Client: My target is bacterial peptide deformylase: MLANEKEAKAVALAQIRQFGDPVLKEESNQARVDDGLRQLAERMIRIMHQADGVGLAAPQIGILRKIIVFHVDGRDHVLINPQITWSSEEKSTQAEGCLSLANLACDVERWERIKVEGEDLDGNHKVYELEGLEARILQHEIDHLHGFMVINRTTREQRRELMARLREMQMP

The starting design is a 75-residue minibinder: MNEEELREVFEELIEELAEVDLSFYIRAFRIRFLKLLEQLENGDDDDPDENEEFIEEFEGLFQEIRRFIERRRRQ

Structure prediction before any mutation:
């Protein structure tokens, strides 16, 4: 990673709300497609890229609207008012990090395959059928819209361990 | 397979991801890899069943990365 990229990443991470911020525990509001939402989506995509993330939800930058951005198949996507409308019986448990949970990872059980519906920035209905990592990314981002983080989805044991580590990192 | 060998395989796969324009996924896969390494380091070295389970998890991760690479190359 080049020095200028490290600086850009630090600037992007400074815009991202961290665990403990009340905004991350709130239910986000339905979003209406307008010029303001388009500008927000563009900002979210820039922050996601600069922070070297695979997804971002608006609450992570302090905005309680149901909009997520993510990267799938080499393209950036914006999904508004996303809803999981189908999920597989098959599940898997894998480690997840979060831009709002610095340098920590949790084991999280997710549905292996999902169907997600929502709107794009032009107001068109969108349907995504995803599996594996990409399905995990969207489940992760949609959780943020409902006030959930990976630490809310992991085991009680891992949560206690991670809370202890977070306390150490915040001690003066 | 030991930690050094696991790292070598992983870094080789990361290079392949970059070659097929899938660099965007590298961080997500690295998070999973590093978590598995942490689990392996904290495990009971004297429990061969536990160690085999950890190695299988690494192989599962590597297979998933290879499937992404293969899928991209077909496009």
């Amino acid at each position: 990673m080049l020095a200028n990229e490290k600086e850009a990443k630090a600037v992007a991470l400074a815009q991202i709300r961290q665990f403990g911020d009340p905004v991350l525990k709130e239910e986000s509001n339905q979003a209406r497609v307008d010029d303001g939402l388009r500008q927000l989506a563009e900002r979210m995509i820039r922050i996601m890229h600069q922070a070297d993330g695979v997804g971002l939800a608006a609450p992570q930058i302090g905005i309680l609207r149901k909009i997520i951005v993510f990267h799938v198949d080499g393209r950036d996507h914006v999904l508004i008012n996303p809803q999981i409308t189908w999920s597989s019986e098959e599940k898997s448990t894998q480690a997840e990090g979060c831009l709002s949970l610095a340098n920590l990872a949790c084991d999280v059980e997710r549905w292996e395959r999902i169907k997600v519906e929502g709107e794009d920035l032009d107001g068109n209905h969108k349907v995504y059928e995803l599996e594996g990592l990409e399905a995990r990314i969207l489940q992760h981002e949609i959780d943020h819209l409902h006030g959930f983080m990976v630490i809310n989805r992991t085991t009680r044991e891992q949560r206690r361990e991670l809370m202890a580590r977070l306390r150490e990192m915040q001690m003066p | 397979m030991n930690e050094e060998e696991l790292r070598e395989v992983f870094e080789e796969l990361i290079e392949e991801l970059a070659e097929v324009d899938l660099s965007f996924y590298i961080r997500a896969f690295r998070i999973r890899f590093l978590k598995l390494l942490e689990q392996l380091e904290n495990g009971d070295d004297d429990d061969p069943d536990e160690n085999e389970e950890f190695i299988e998890e690494f192989e599962g991760l590597f297979q998933e990365i290879r499937r992404f690479i293969e899928r991209r190359r077909r496009q």

How does it sit on the target?

Consultant: All structures and binding changes here are computed predictions, with no measurement to confirm them. The binder docks through helices 2 and 3. Its Y25, A28, F29 and F68 gather around target L133, while F24 lies near target H49 and H71. Binder I31, R32 and K35 follow the target strand from Q94 to E96. Salt bridges join binder R71 to target D73 and E134, and binder E38 to target R165.

Client: Call the best design so far the reference. What does the swap F24K do?

Consultant: It is predicted to stabilize the complex greatly. On helix 2, the phenylalanine rests against target M48, H49, G53, V54 and H71. Lysine still touches H49 and H71, and adds hydrogen bonds to H49 and the G53 backbone, plus a salt bridge to D52. This patch seems to suit a charged hydrogen-bond donor better than a nonpolar ring. The variant becomes the reference.

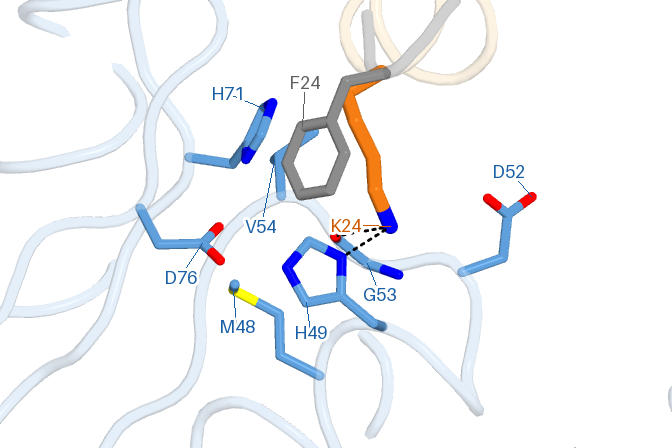
F24K near target H49, D52, G53 and H71, with the old side chain gray, the new one orange and target residues blue. Throughout, dashed lines are the polar contacts of just the one model drawn; the text follows the consensus of the predictions, so the two can differ.

Client: What about R32W?

Consultant: That variant is predicted to bind far more weakly. R32, on helix 2, hydrogen-bonds to target Q94 and lies against Q94 and A95. With tryptophan, no reliable docking emerges. A bulky, rigid ring probably cannot reproduce arginine's polar reach.

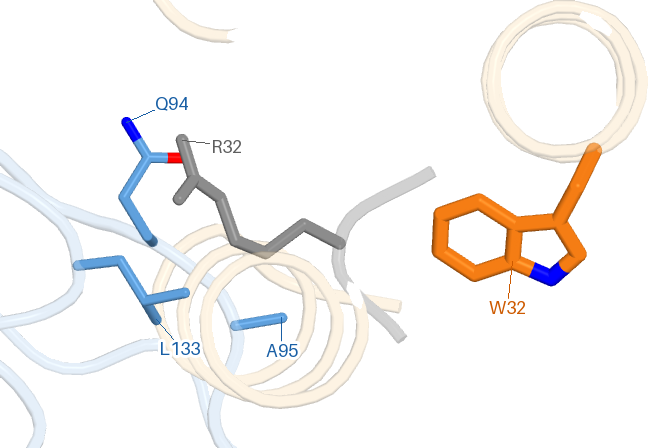
R32W laid onto the earlier design's pose, beside target Q94, A95 and L133.

Client: And K35Q?

Consultant: It is predicted to destabilize the complex severely. K35, on helix 2, leans on target A95, and the glutamine variant cannot be placed with confidence. Lysine's length or charge may matter, but that contact hardly explains so large a loss.

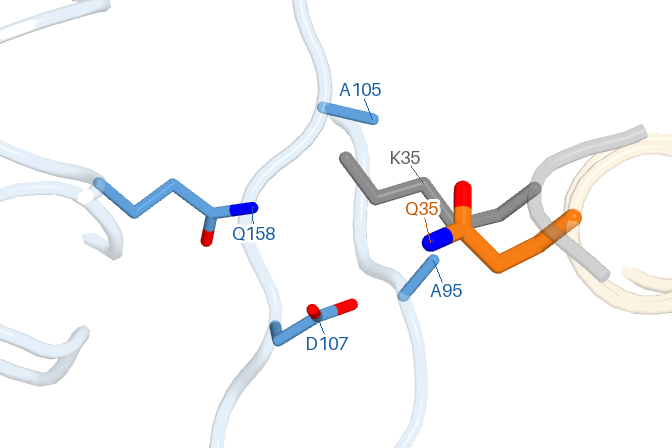
K35Q near target A95, A105, D107 and Q158.

Client: How does R71K fare on helix 3?

Consultant: Much weaker binding is predicted. Arginine bridges target D73 and E134, whereas lysine holds neither steadily. Binder L22 and R72 also lose target D73. Arginine's broad, forked tip can probably span both acids in a way lysine's single amine cannot.

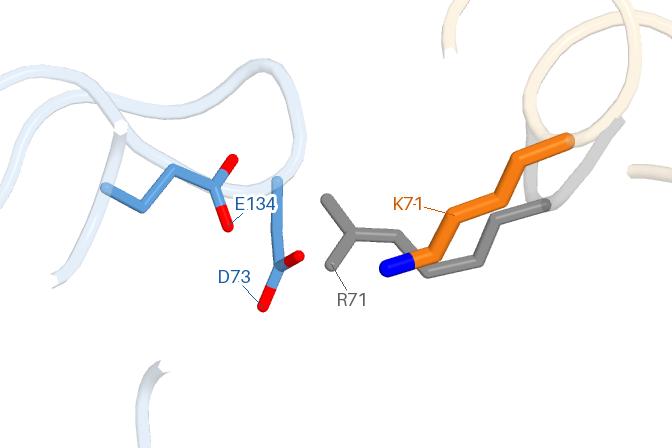
R71K beside target D73 and E134.

Client: What happens with E12R+E59R?

Consultant: The pair is predicted to destabilize the complex greatly. Neither glutamate, on helices 1 and 3 respectively, has a lasting target contact, yet the variant has no dependable pose. The contacts do not explain this, and neither charge reversal can be singled out.

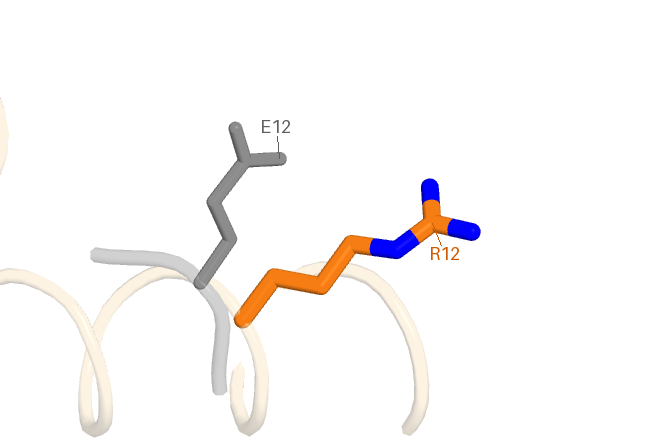
E12R, with no target residue close enough to draw.

Client: And E64D?

Consultant: This variant is predicted to bind more weakly. In the reference, E64 on helix 3 sits against target G132 and hydrogen-bonds to the L133 backbone. Aspartate only grazes target Q94. Being one carbon shorter, it probably cannot reach that backbone, and contacts gained elsewhere do not appear to compensate.

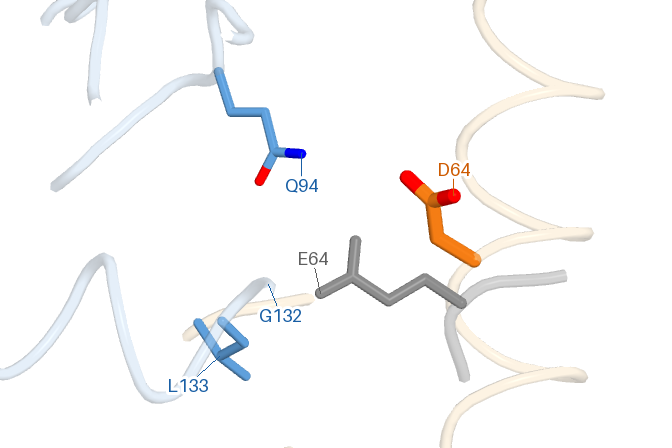
E64D near target Q94, G132 and L133.

Client: What comes of Y25F+F29Y?

Consultant: Together they are predicted to weaken binding sharply. On helix 2, Y25 hydrogen-bonds to target E134 and the D73 backbone, while F29 presses on target L133. The variant removes a hydroxyl from a polar site and adds one at a nonpolar contact, and its placement becomes uncertain. Either swap could be responsible.

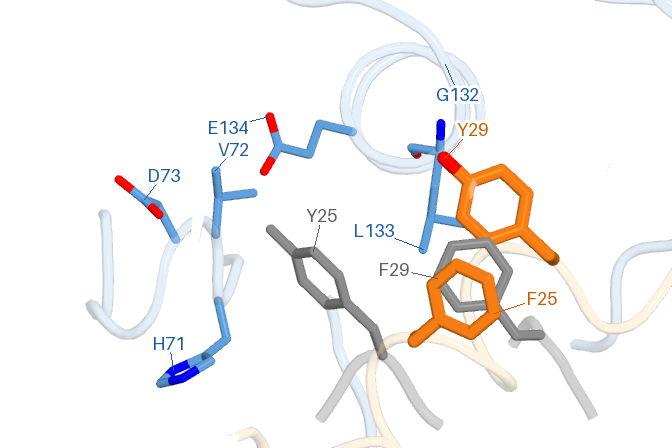
Y25F+F29Y laid onto the earlier design's pose, near target V72, D73, L133 and E134.

Client: How about R32K+R72Q?

Consultant: A large destabilization is predicted. In the reference, R32 hydrogen-bonds to target Q94, and R72 on helix 3 pairs with target D73. The variant yields no trustworthy pose. Lysine's shorter reach or glutamine's lack of charge could contribute, but their effects cannot be separated.

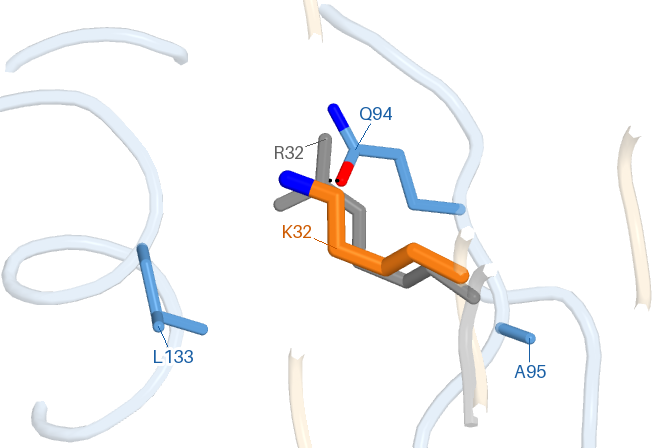
R32K beside target Q94, A95 and L133.

Client: What does E64Y do?

Consultant: It is predicted to destabilize the complex greatly. Glutamate fits against target G132 and L133, but with tyrosine the binder finds no convincing position. Since aspartate also fares poorly, the site seems to favor glutamate's particular length and shape.

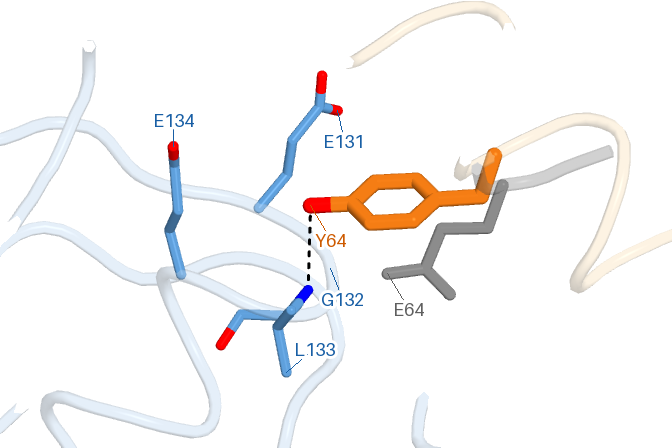
E64Y near target E131, G132, L133 and E134.

Client: And Y25F alone?

Consultant: The variant is predicted to bind far more weakly. The tyrosine lies against target V72, L133 and E134, and removing just its hydroxyl leaves the docking unresolved. Its hydrogen bonds to target E134 and the D73 backbone therefore look central.

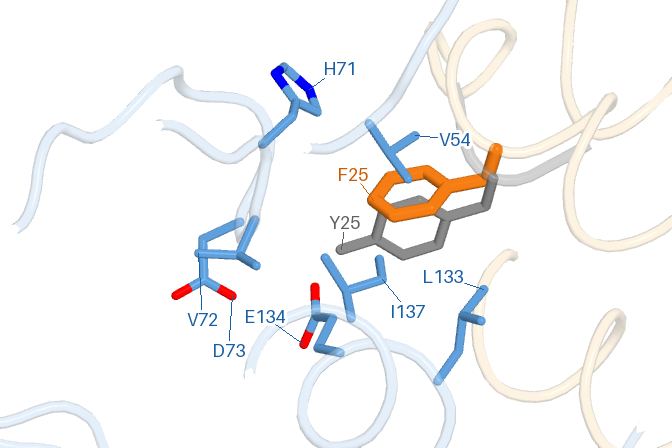
Y25F among target V54, V72, D73, L133 and E134.

Client: What about D49E+E57R?

Consultant: This variant is predicted to bind more tightly. Neither helix 3 position contacts the target steadily, before or after. Elsewhere, binder Q39 gains a hydrogen bond to target D107 and binder R72 gains one to the D73 backbone, while K24 loses its bond to target G53. Any benefit seems indirect and cannot be assigned to one swap. Both join F24K in the reference.

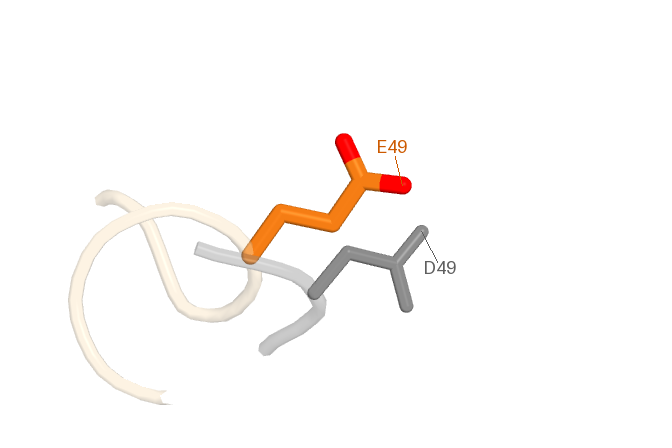
D49E, with no target residue near enough to show.

Client: How does E64D+Q75S compare with that reference?

Consultant: It is predicted to destabilize the complex severely. Aspartate again gives up target G132 and L133 for a glancing touch on Q94. At the binder's tail, Q75 hydrogen-bonds to target D73, but serine makes no lasting contact. Both shortenings may hurt, though the changed reference prevents isolating Q75S.

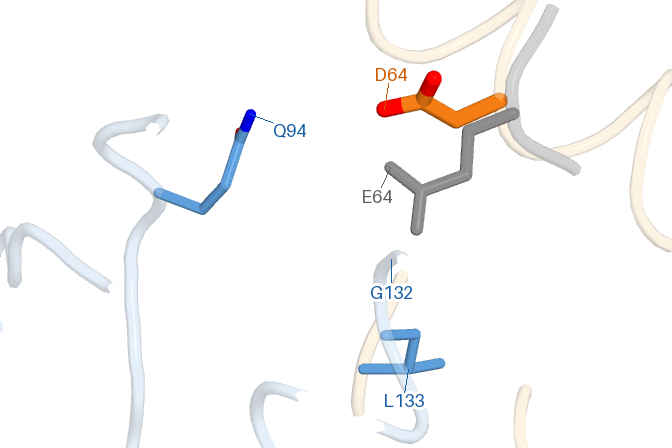
E64D beside target Q94, G132 and L133.

Client: And D21I+F68L?

Consultant: Predicted binding is essentially unchanged. Binder position 21, in a loop, only brushes target G74 with either residue. F68 on helix 3 rests on target L133 and E134, while leucine merely skims E134. The ring may be dispensable, unless D21I offsets its loss. The reference stays.

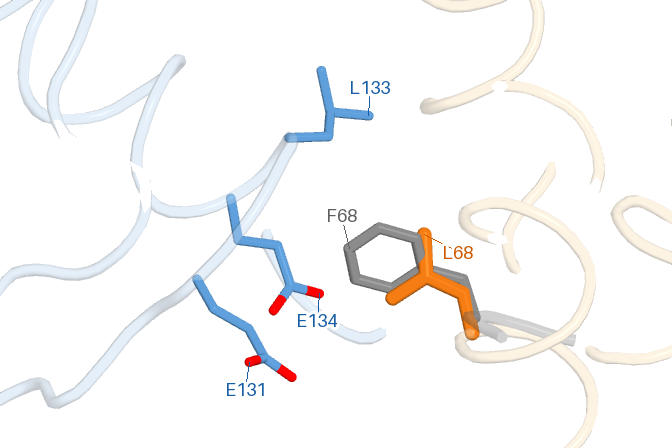
F68L near target E131, L133 and E134.

Client: What does F29Y do by itself?

Consultant: It is predicted to weaken binding greatly. Either ring lies on target L133, but nearby binder Y25 loses target V72 and trades its hydrogen bond to the D73 backbone for one to the H71 backbone. The added hydroxyl may shift how helix 2 is seated.

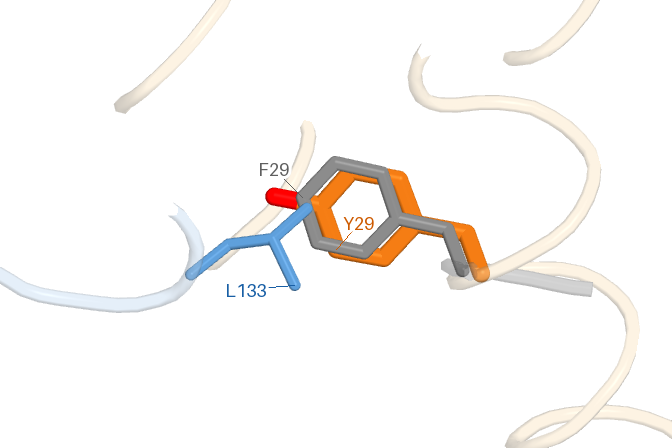
F29Y beside target L133.

Client: And R71K on the current reference?

Consultant: This variant is predicted to bind more weakly. Lysine again loses the salt bridges to target D73 and E134, and binder L22 comes away from D73. Positive charge alone appears insufficient in either background.

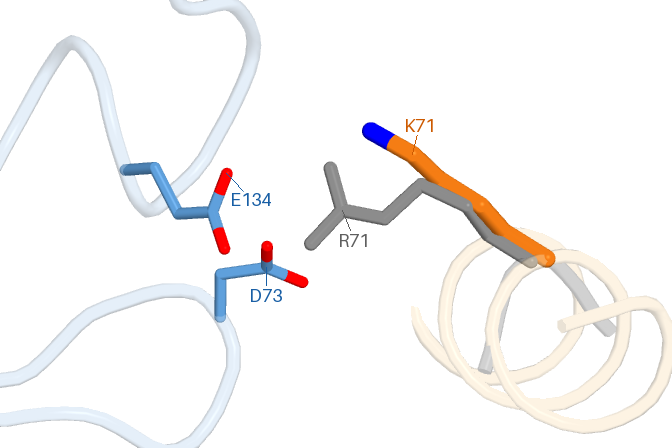
R71K near target D73 and E134.

Client: What happens with D21Y+A28L?

Consultant: The pair is predicted to destabilize the complex. Position 21 still only grazes target G74. On helix 2, A28 touches target L133, and leucine reaches V54 and I137 as well, but binder K24 no longer nestles against target H49. The extra bulk may crowd the site, although D21Y could share the blame.

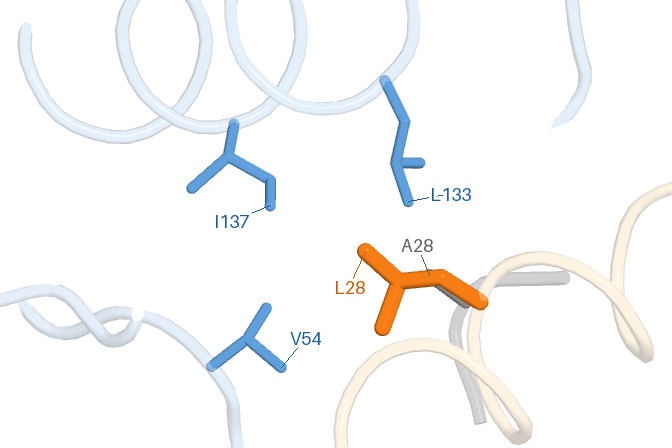
A28L among target V54, L133 and I137.

Client: How about V9T?

Consultant: It is predicted to stabilize the complex. Neither valine nor the similarly sized, more polar threonine holds a target contact from this helix 1 position. Binder K24 regains its hydrogen bond to the target G53 backbone, though the contacts do not show why. The swap is carried forward.

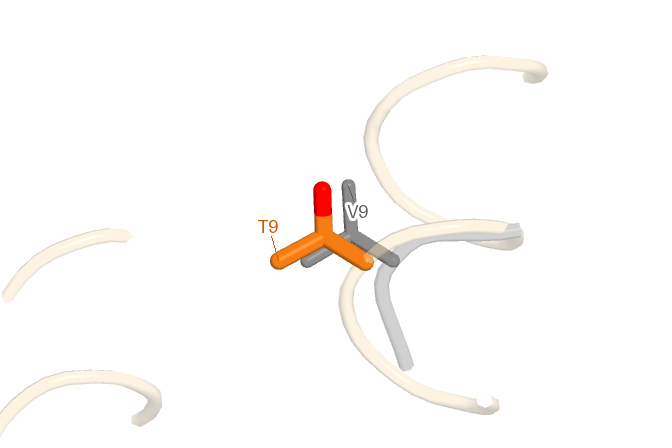
V9T, with no target residue within drawing range.

Client: Which design is best overall?

Consultant: It is V9T+F24K+D49E+E57R: MNEEELRETFEELIEELAEVDLSKYIRAFRIRFLKLLEQLENGDDDDPEENEEFIERFEGLFQEIRRFIERRRRQ

It is predicted to bind far more tightly than the start, with a confidently modelled interface.

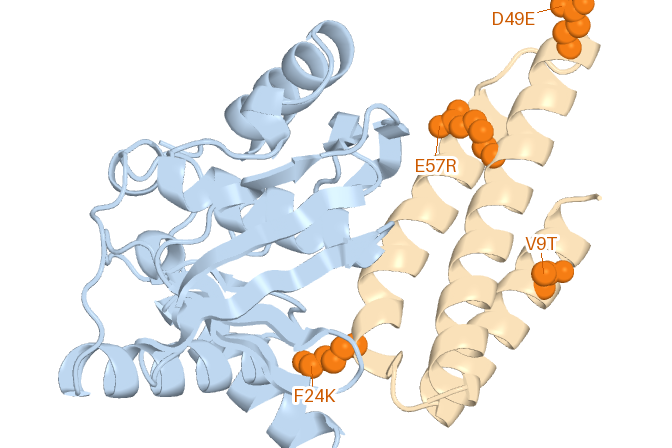
The whole final complex, with the target pale blue, the binder pale orange and side chains that differ from the start as orange spheres.

Client: So what does this target want from a binder?

Consultant: The predictions favor a nonpolar cluster around target L133, edged by well-matched polar contacts. On helix 2, that means lysine at 24 to hydrogen-bond with target H49 and G53, tyrosine at 25 for target D73 and E134, and phenylalanine at 29 against L133. They also favor keeping the long, positive R32 and K35 along target Q94 and A95, and probably a small residue at 28.

On helix 3, they favor glutamate at 64 to reach the target L133 backbone and arginine at 71 to span D73 and E134. Binder R72 also engages D73, though its contribution is not isolated, and position 68 may be more tolerant.

They disfavor removing the hydroxyl at 25, adding one at 29, placing bulky rings at 32 or 64, and shortening the side chains at 35, 64 or 71. Swaps away from the interface move predicted binding in both directions, so each needs its own check.